Researcher: A lone phenylalanine, set in a helix near the N-terminus, stands out at this site on the target, a roadblock/LC7 domain-containing protein from Psychrobacter.

The target sequence is: MQRLKNIFSGPMGVDKLSAVGSSILALVQALTNEAHLTGCRSVILDVQDGKIMISAVPNQHQPMIVIIVTKQQVLLGQIMYGMNKTINHLTELDQQYNNK

The starting minibinder, of 93 residues, is: NNSPSDNIPLMIIPKYNENGKPGKLYVVAQAPSLTVIYAYDVKTGDLIRRTIDEDGNVEDEEIEIDLTDPDEVIQWASQEALEQVEEAEEAAQ

This is the structural model for those sequences.
Amino acid sequence: MQRLKNIFSGPMGVDKLSAVGSSILALVQALTNEAHLTGCRSVILDVQDGKIMISAVPNQHQPMIVIIVTKQQVLLGQIMYGMNKTINHLTELDQQYNNK
Amino acid sequence: NNSPSDNIPLMIIPKYNENGKPGKLYVVAQAPSLTVIYAYDVKTGDLIRRTIDEDGNVEDEEIEIDLTDPDEVIQWASQEALEQVEEAEEAAQ
Repeated sequence: MQRLKNIFSGPMGVDKLSAVGSSILALVQALTNEAHLTGCRSVILDVQDGKIMISAVPNQHQPMIVIIVTKQQVLLGQIMYGMNKTINHLTELDQQYNNK
Repeated sequence: NNSPSDNIPLMIIPKYNENGKPGKLYVVAQAPSLTVIYAYDVKTGDLIRRTIDEDGNVEDEEIEIDLTDPDEVIQWASQEALEQVEEAEEAAQ
């Protein structure tokens, strides 16, 4: 088995994953609103061979979401810690791009 | 076989334009020794790599790549980010 696995190789591209991910987050937010809950932060899909986490990056002019796909052995706490640690760098880098 | 790359989370972060399609794409691979971020602008084709070492030092580099399909760019960036993080983790052992 090769060491360099790309989870986006094959017929499903990043555009489809991105579109599906944003649609799932929107549907879950609608569900939480119907349950009279506010501030949906993330959606976690625990499947047989992996985990998917979808979360909105707060305070963005344009929608920006984090989609994390991991193998099953990666702990949810590691996923959340890694995302939280990275968000500031993502926001800073994105602002550098948008300042002309 | 448990390689370090099998446990390294890979993050895909689309930022959506007015049409509801990804205008910018970020790829992140993260481990204790190194975080690698690739930032790709779909419109301009610009690709930037940010690295953050374990001490918090940040370096940005503009990457020249002859790919125009966002799927191919993200596949390339994912592989590159994981390789760099894995090498840093192995060197720290």

How do they meet?

Modeller: All the structures and binding effects here come from computation, not measurement. That phenylalanine, target F8, touches binder I12. The binder's first strand pairs with the target's backbone from P63 to V69, and its sheet covers the target helix bearing T86, L90 and D94. Each mutant is compared with the parent sequence, meaning the best design so far.

Researcher: Is the binder weaker or stronger with Y16I?

Modeller: Weaker, by prediction. On the first strand, binder Y16 rests against target S18, S22, P63 and I65 and hydrogen-bonds to the S18 backbone. Isoleucine keeps only the packing and backbone pairing with P63, which suggests it is too short to replace the ring.

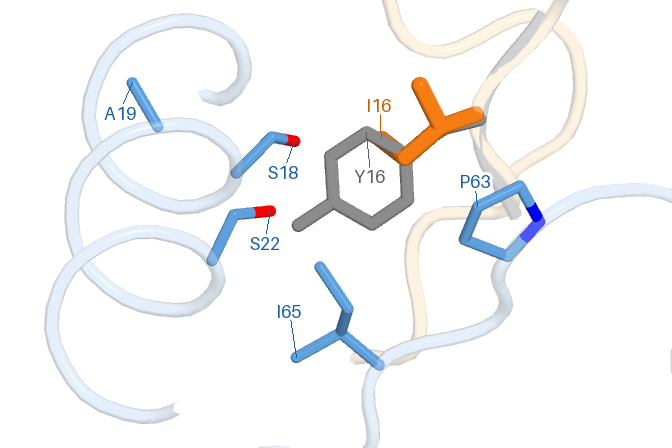
Y16I near target S18, S22, P63 and I65, with the old side chain gray, the new one orange and target residues blue. These views use one predicted model apiece and draw its polar contacts as dashes; the description keeps to bonds found in a majority of the models.

Researcher: In what direction, if any, would I13K move binding?

Modeller: Downward, in the model. Binder I13, also on the first strand, nestles among target M64, V66 and L90. Lysine only grazes target S18, and the neighbouring backbone bond to target I65 disappears. A charge probably suits this hydrophobic patch poorly.

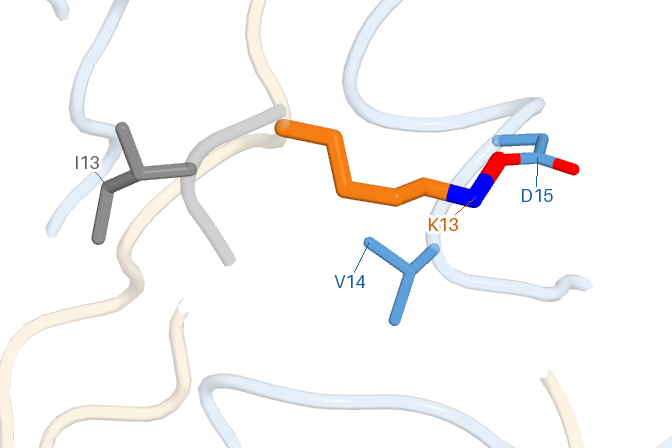
I13K near target V14 and D15, with the old binder laid onto the new pose.

Researcher: Would the mutant with Y26K and I37W be preferred over the parent sequence?

Modeller: No, the parent sequence is predicted to bind far better. Binder Y26, on the second strand, touches target M64, L90 and L93 and hydrogen-bonds to D94, while binder I37, on the third, also meets L90. The mutant cannot be placed reliably, so its contacts are unknown, and neither edit can be blamed alone.

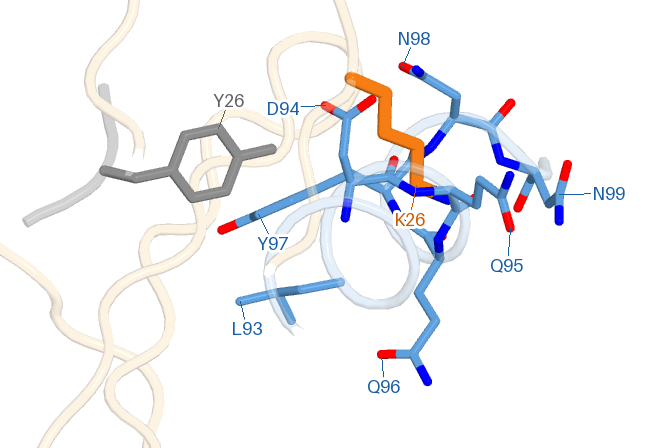
Y26K laid onto the earlier design's pose, near target L93, D94 and Y97.

Researcher: Does the D71E mutant retain less affinity than the parent sequence?

Modeller: Yes, far less, as computed. From the binder's helix, D71 lies against target G13 and V14 and hydrogen-bonds to the V14 backbone. Glutamate keeps the charge but may be too long for that bond, though there is no dependable pose to confirm this.

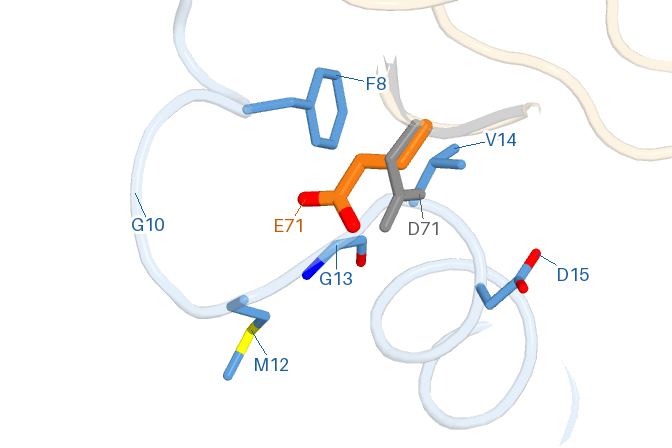
D71E laid onto the earlier design's pose, near target G13 and V14.

Researcher: Is E86S likely to strengthen binding?

Modeller: No, it is predicted to weaken it greatly. E86, further along the binder's helix, forms a salt bridge with target R3, which a short, neutral serine cannot reproduce. The mutant's placement is uncertain, and one bridge may not explain so large a drop.

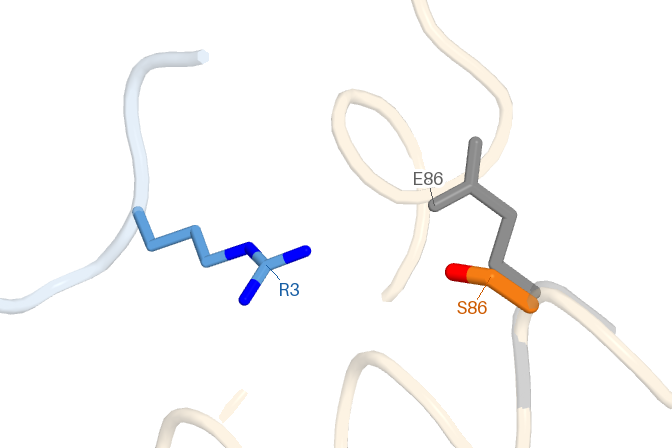
E86S with target R3.

Researcher: Weaker or stronger with P14I?

Modeller: Stronger, by prediction, so the edit enters the parent sequence. Both residues pair the first strand with the target I65 backbone, but packing shifts from target S18, I65 and I67 to L17 and S18. Isoleucine generally suits a strand better than proline, which may contribute. Elsewhere, binder P22 and D60 reach target V14 and Y97 respectively, while binder D6 loses its salt bridge to target K71.

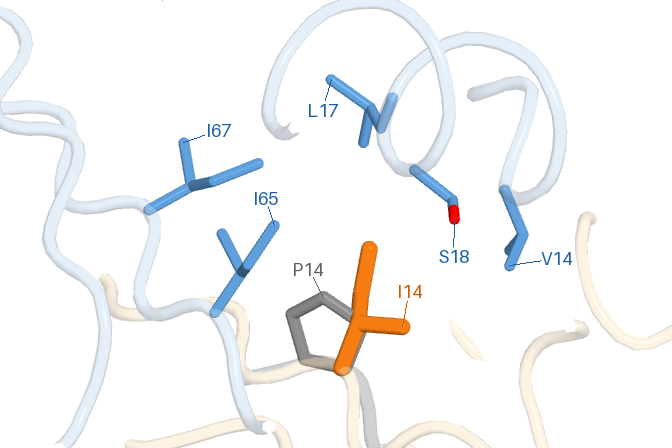
P14I among target L17, S18, I65 and I67.

Researcher: Which way, if any, would D71L move binding?

Modeller: Downward, as modelled. Leucine on the binder's helix touches target F8 and V14 but gives up aspartate's contact with target G13 and its hydrogen bond to the V14 backbone. The hydrophobic contact apparently does not repay that loss.

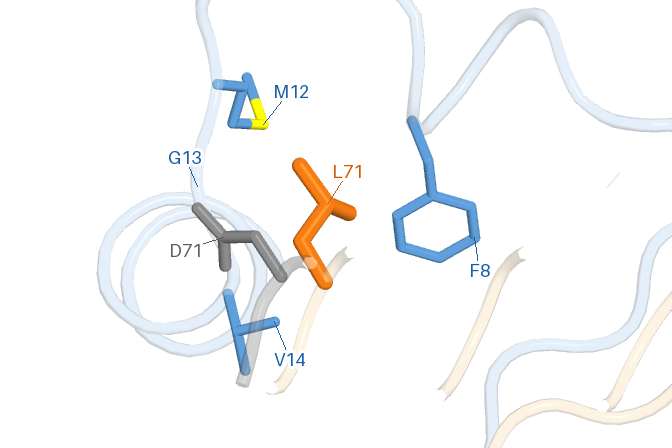
D71L near target F8, G13 and V14.

Researcher: Would the N7Q mutant be preferred for engaging the target?

Modeller: No, predicted binding is about equal, so N7 stays. This binder loop position trades a hydrogen bond to target Q73 for packing against target V74, seemingly an even exchange.

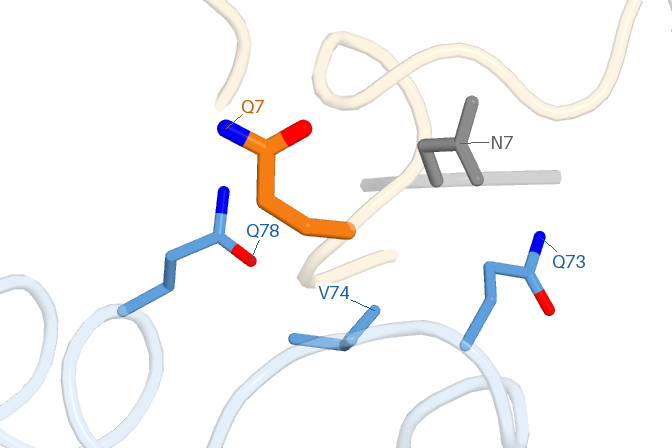
N7Q beside target Q73 and V74.

Researcher: Does the mutant with K15R and L82Y retain less affinity?

Modeller: No, it is expected to retain about the same, and neither edit is kept. Arginine on the first strand preserves lysine's salt bridge to target D94 and its packing with Q62 and M64, adding a hydrogen bond to the Q62 backbone. On the binder's helix, L82 only brushes target L4, and tyrosine finds no lasting partner.

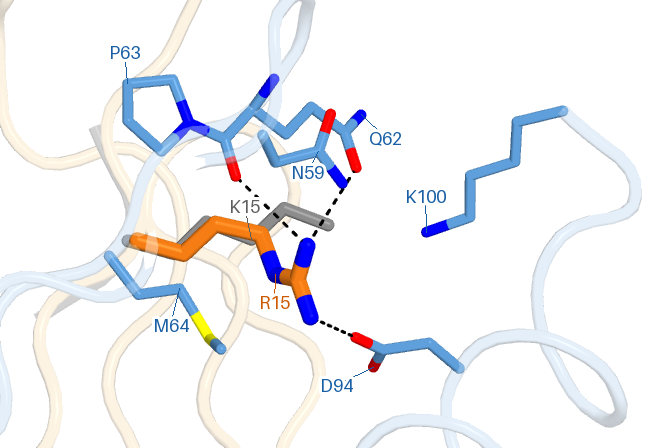
K15R near target Q62, M64 and D94.

Researcher: Are Y16F and S78I together likely to strengthen binding?

Modeller: Yes, the prediction says so, and both join the parent sequence. Phenylalanine loses tyrosine's hydrogen bonds to target S18 but keeps a ring against S18, P63 and I65. On the binder's helix, isoleucine reaches target F8 where serine has no stable contact, and nearby binder Q75 gains a hydrogen bond to the F8 backbone. Covering F8 is a plausible benefit, but the two edits cannot be credited separately.

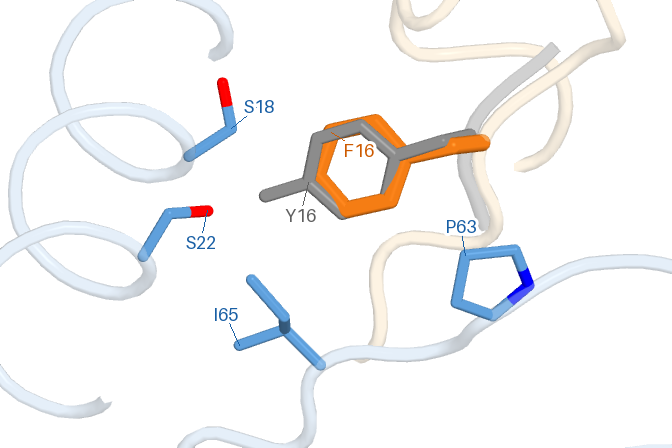
Y16F near target S18, P63 and I65.

Researcher: Is the binder with L10V weaker or stronger?

Modeller: Weaker, in the model. Valine maintains the first strand's backbone bond to target V69 but loses leucine's contact with target F8, probably for lack of reach. Binder P9, I37 and Q75 also lose contacts.

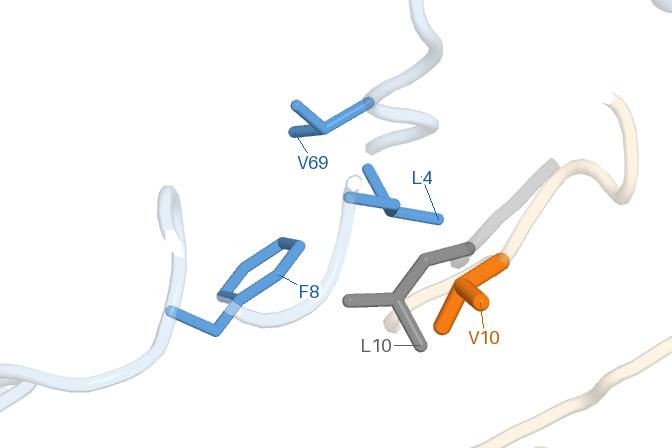
L10V near target L4, F8 and V69.

Researcher: In what direction would L67I with D71E move binding, if at all?

Modeller: Downward, by prediction. Binder loop position 67 makes no consistent target contact with either side chain. Glutamate at binder position 71 touches target G13 and V14 but lacks the bond to the V14 backbone. That fits the other results at this position, although L67I could also contribute.

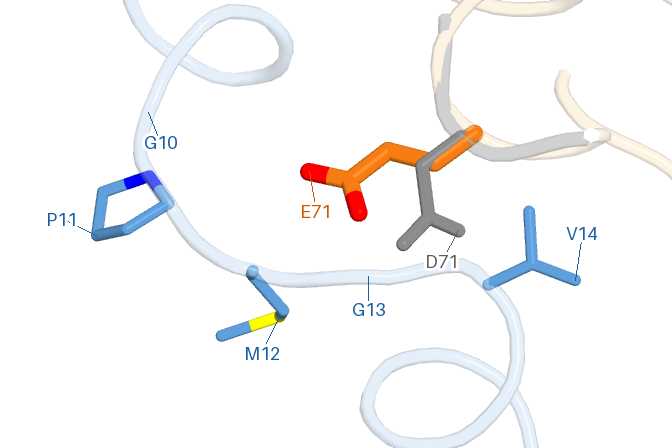
D71E beside target M12, G13 and V14.

Researcher: Would the L25E mutant be preferred over the parent sequence?

Modeller: No, the parent sequence is expected to bind better. Binder L25, on the second strand, leans on target V14. Glutamate holds no stable target contact and the binder sits differently, perhaps because a carboxylate is a poor partner for valine.

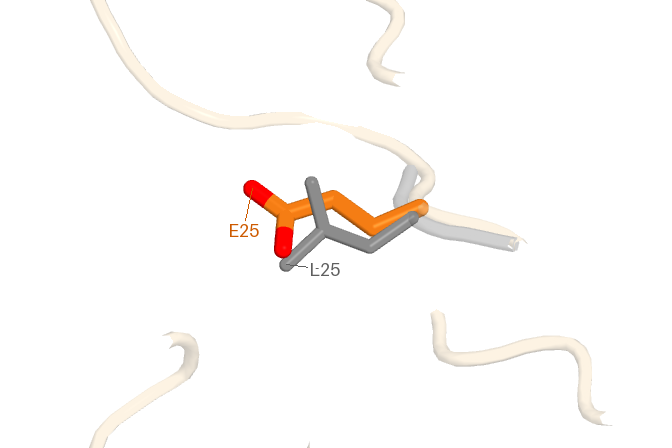
L25E, with the old binder laid onto the new pose and no target residue close enough to draw.

Researcher: Does the P9I mutant retain less affinity?

Modeller: No, it is predicted to hold more, and it becomes the parent sequence. At the start of the first strand, proline touches target T70, whereas isoleucine spans T70 and V74. In the preceding binder loop, S5 hydrogen-bonds to target K71, and D6 regains its K71 salt bridge and takes over from N7 in bonding to target Q73. Both the wider packing and the loop contacts may help.

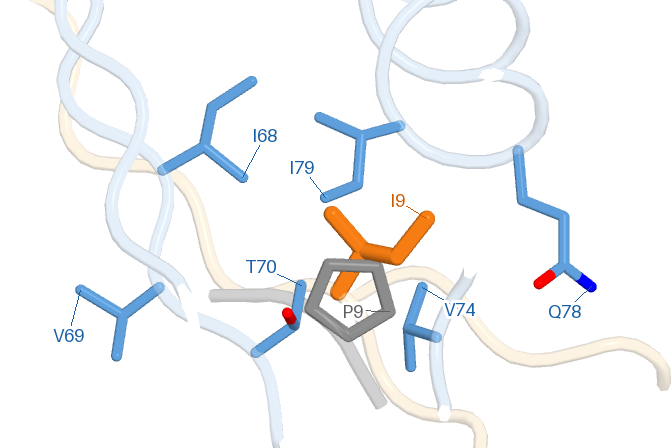
P9I near target T70 and V74.

Researcher: Are I13V and I52V likely to strengthen binding?

Modeller: No, the pair is modelled as about neutral and is not kept. Binder V13 still meets target M64, V66 and L90, and binder V52, on the fourth strand, still meets target H89. Two contacts elsewhere lapse, but the smaller hydrophobic side chains seem adequate.

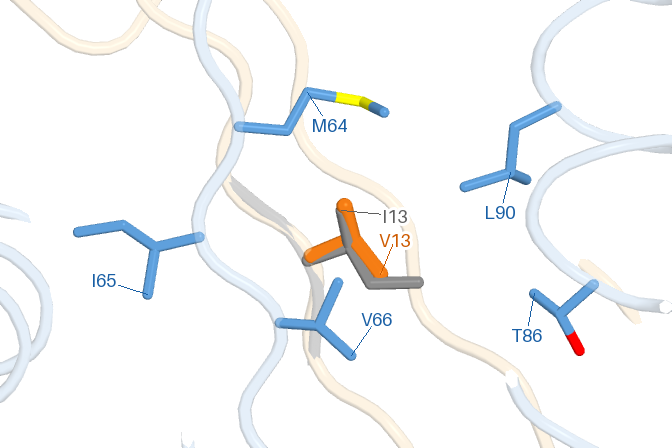
I13V against target M64, V66 and L90.

Researcher: Weaker or stronger with M11W?

Modeller: Weaker, as computed. Binder M11, on the first strand, fits against target I68, G82, M83 and T86. Tryptophan exchanges G82 for target V66, while binder I14 loses target L17 and S18. The bulky ring may disturb how the strand sits.

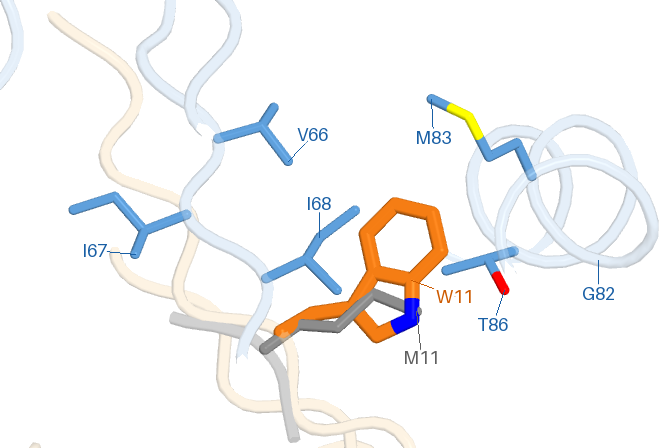
M11W among target V66, I68, G82, M83 and T86.

Researcher: Which way, if any, would L10W move binding?

Modeller: Neither way; predicted binding stays about level, and L10 remains. Tryptophan keeps the contact with target L4 and the backbone bond to V69 but leaves F8. The binder's helix gains contacts with target K5 and S9, perhaps offsetting this and the loop's lost hydrogen bonds to target K71 and Q73.

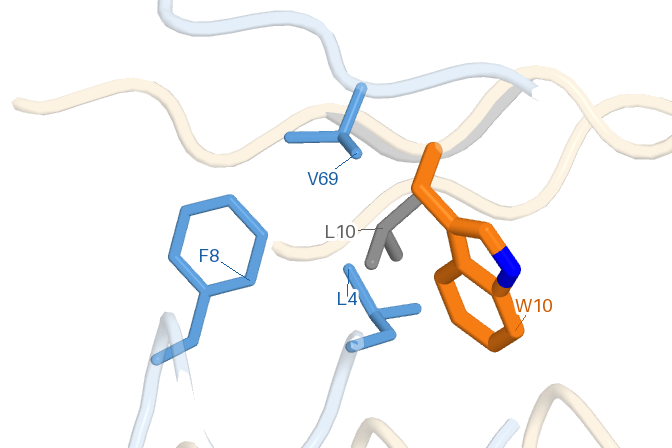
L10W near target L4, F8 and V69.

Researcher: Would the M11F mutant be preferred?

Modeller: No, neither is predicted to bind better, so M11 stays. Phenylalanine touches the same target residues as methionine: I68, G82, M83 and T86. This spot apparently accommodates a single ring more easily than tryptophan's two.

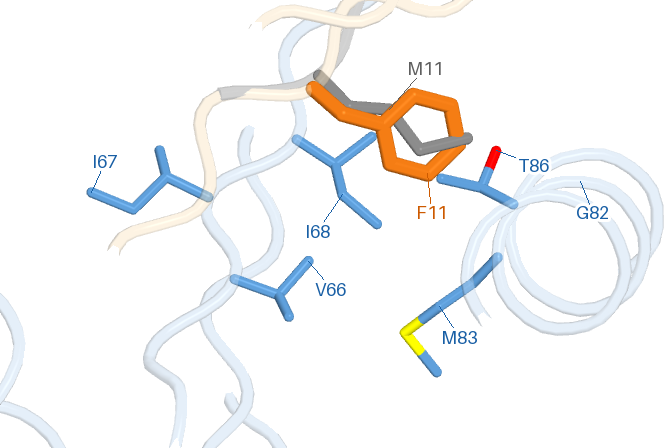
M11F among target I68, G82, M83 and T86.

Researcher: Does the mutant with I12L and I78F retain less affinity?

Modeller: No, its computed affinity is about the same, and the parent sequence stands. Leucine preserves the first strand's contact with target F8 and its backbone bond to I67. Phenylalanine on the binder's helix keeps target F8 and adds K5, but binder L10 slips off F8, so gains and losses may cancel.

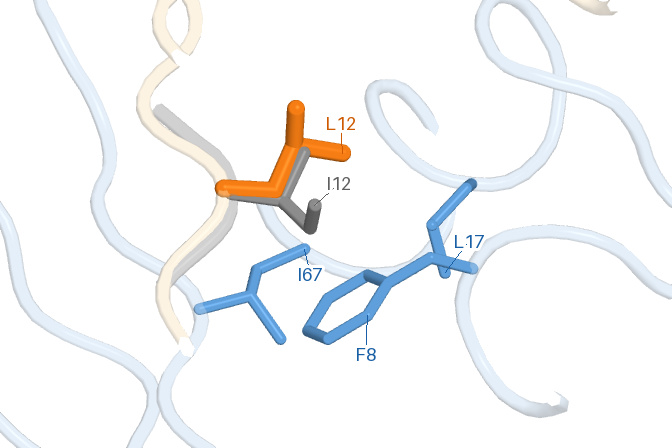
I12L near target F8, L17 and I67.

Researcher: Which design comes out best overall?

Modeller: The one carrying P9I, P14I, Y16F and S78I. It is predicted to bind far better than the starting design, with a confidently modelled interface.

Its sequence is: NNSPSDNIILMIIIKFNENGKPGKLYVVAQAPSLTVIYAYDVKTGDLIRRTIDEDGNVEDEEIEIDLTDPDEVIQWAIQEALEQVEEAEEAAQ

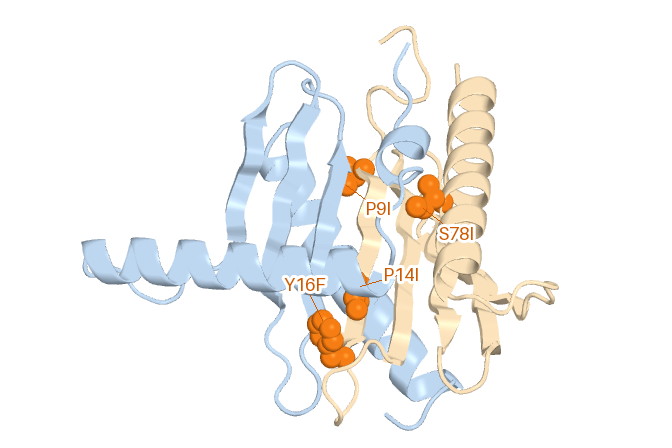
The whole final complex, with the target pale blue, the binder pale orange and side chains that differ from the start as orange spheres.

Researcher: What does this target want from a binder?

Modeller: The predictions favor a strand that pairs with target P63, I65, I67 and V69 and presents mostly hydrophobic side chains. On the binder, that means isoleucine over proline at 9 and 14, leucine or tryptophan at 10, methionine or phenylalanine at 11, isoleucine or valine at 13, and an aromatic ring at 16. They also favor hydrophobic cover for target F8 from binder positions 12 and 78, for target V14 from binder L25, and for target L90 from binder Y26 and I37.

The favored polar contacts are binder D71 with the target V14 backbone, binder E86 with target R3, and a positive charge at binder position 15 facing target D94. The predictions argue against lysine at binder position 13, glutamate at 25, tryptophan at 11, short branched side chains at 10 and 16, Y26K combined with I37W, and serine at 86. They also disfavor replacing binder D71, even with the closely related glutamate.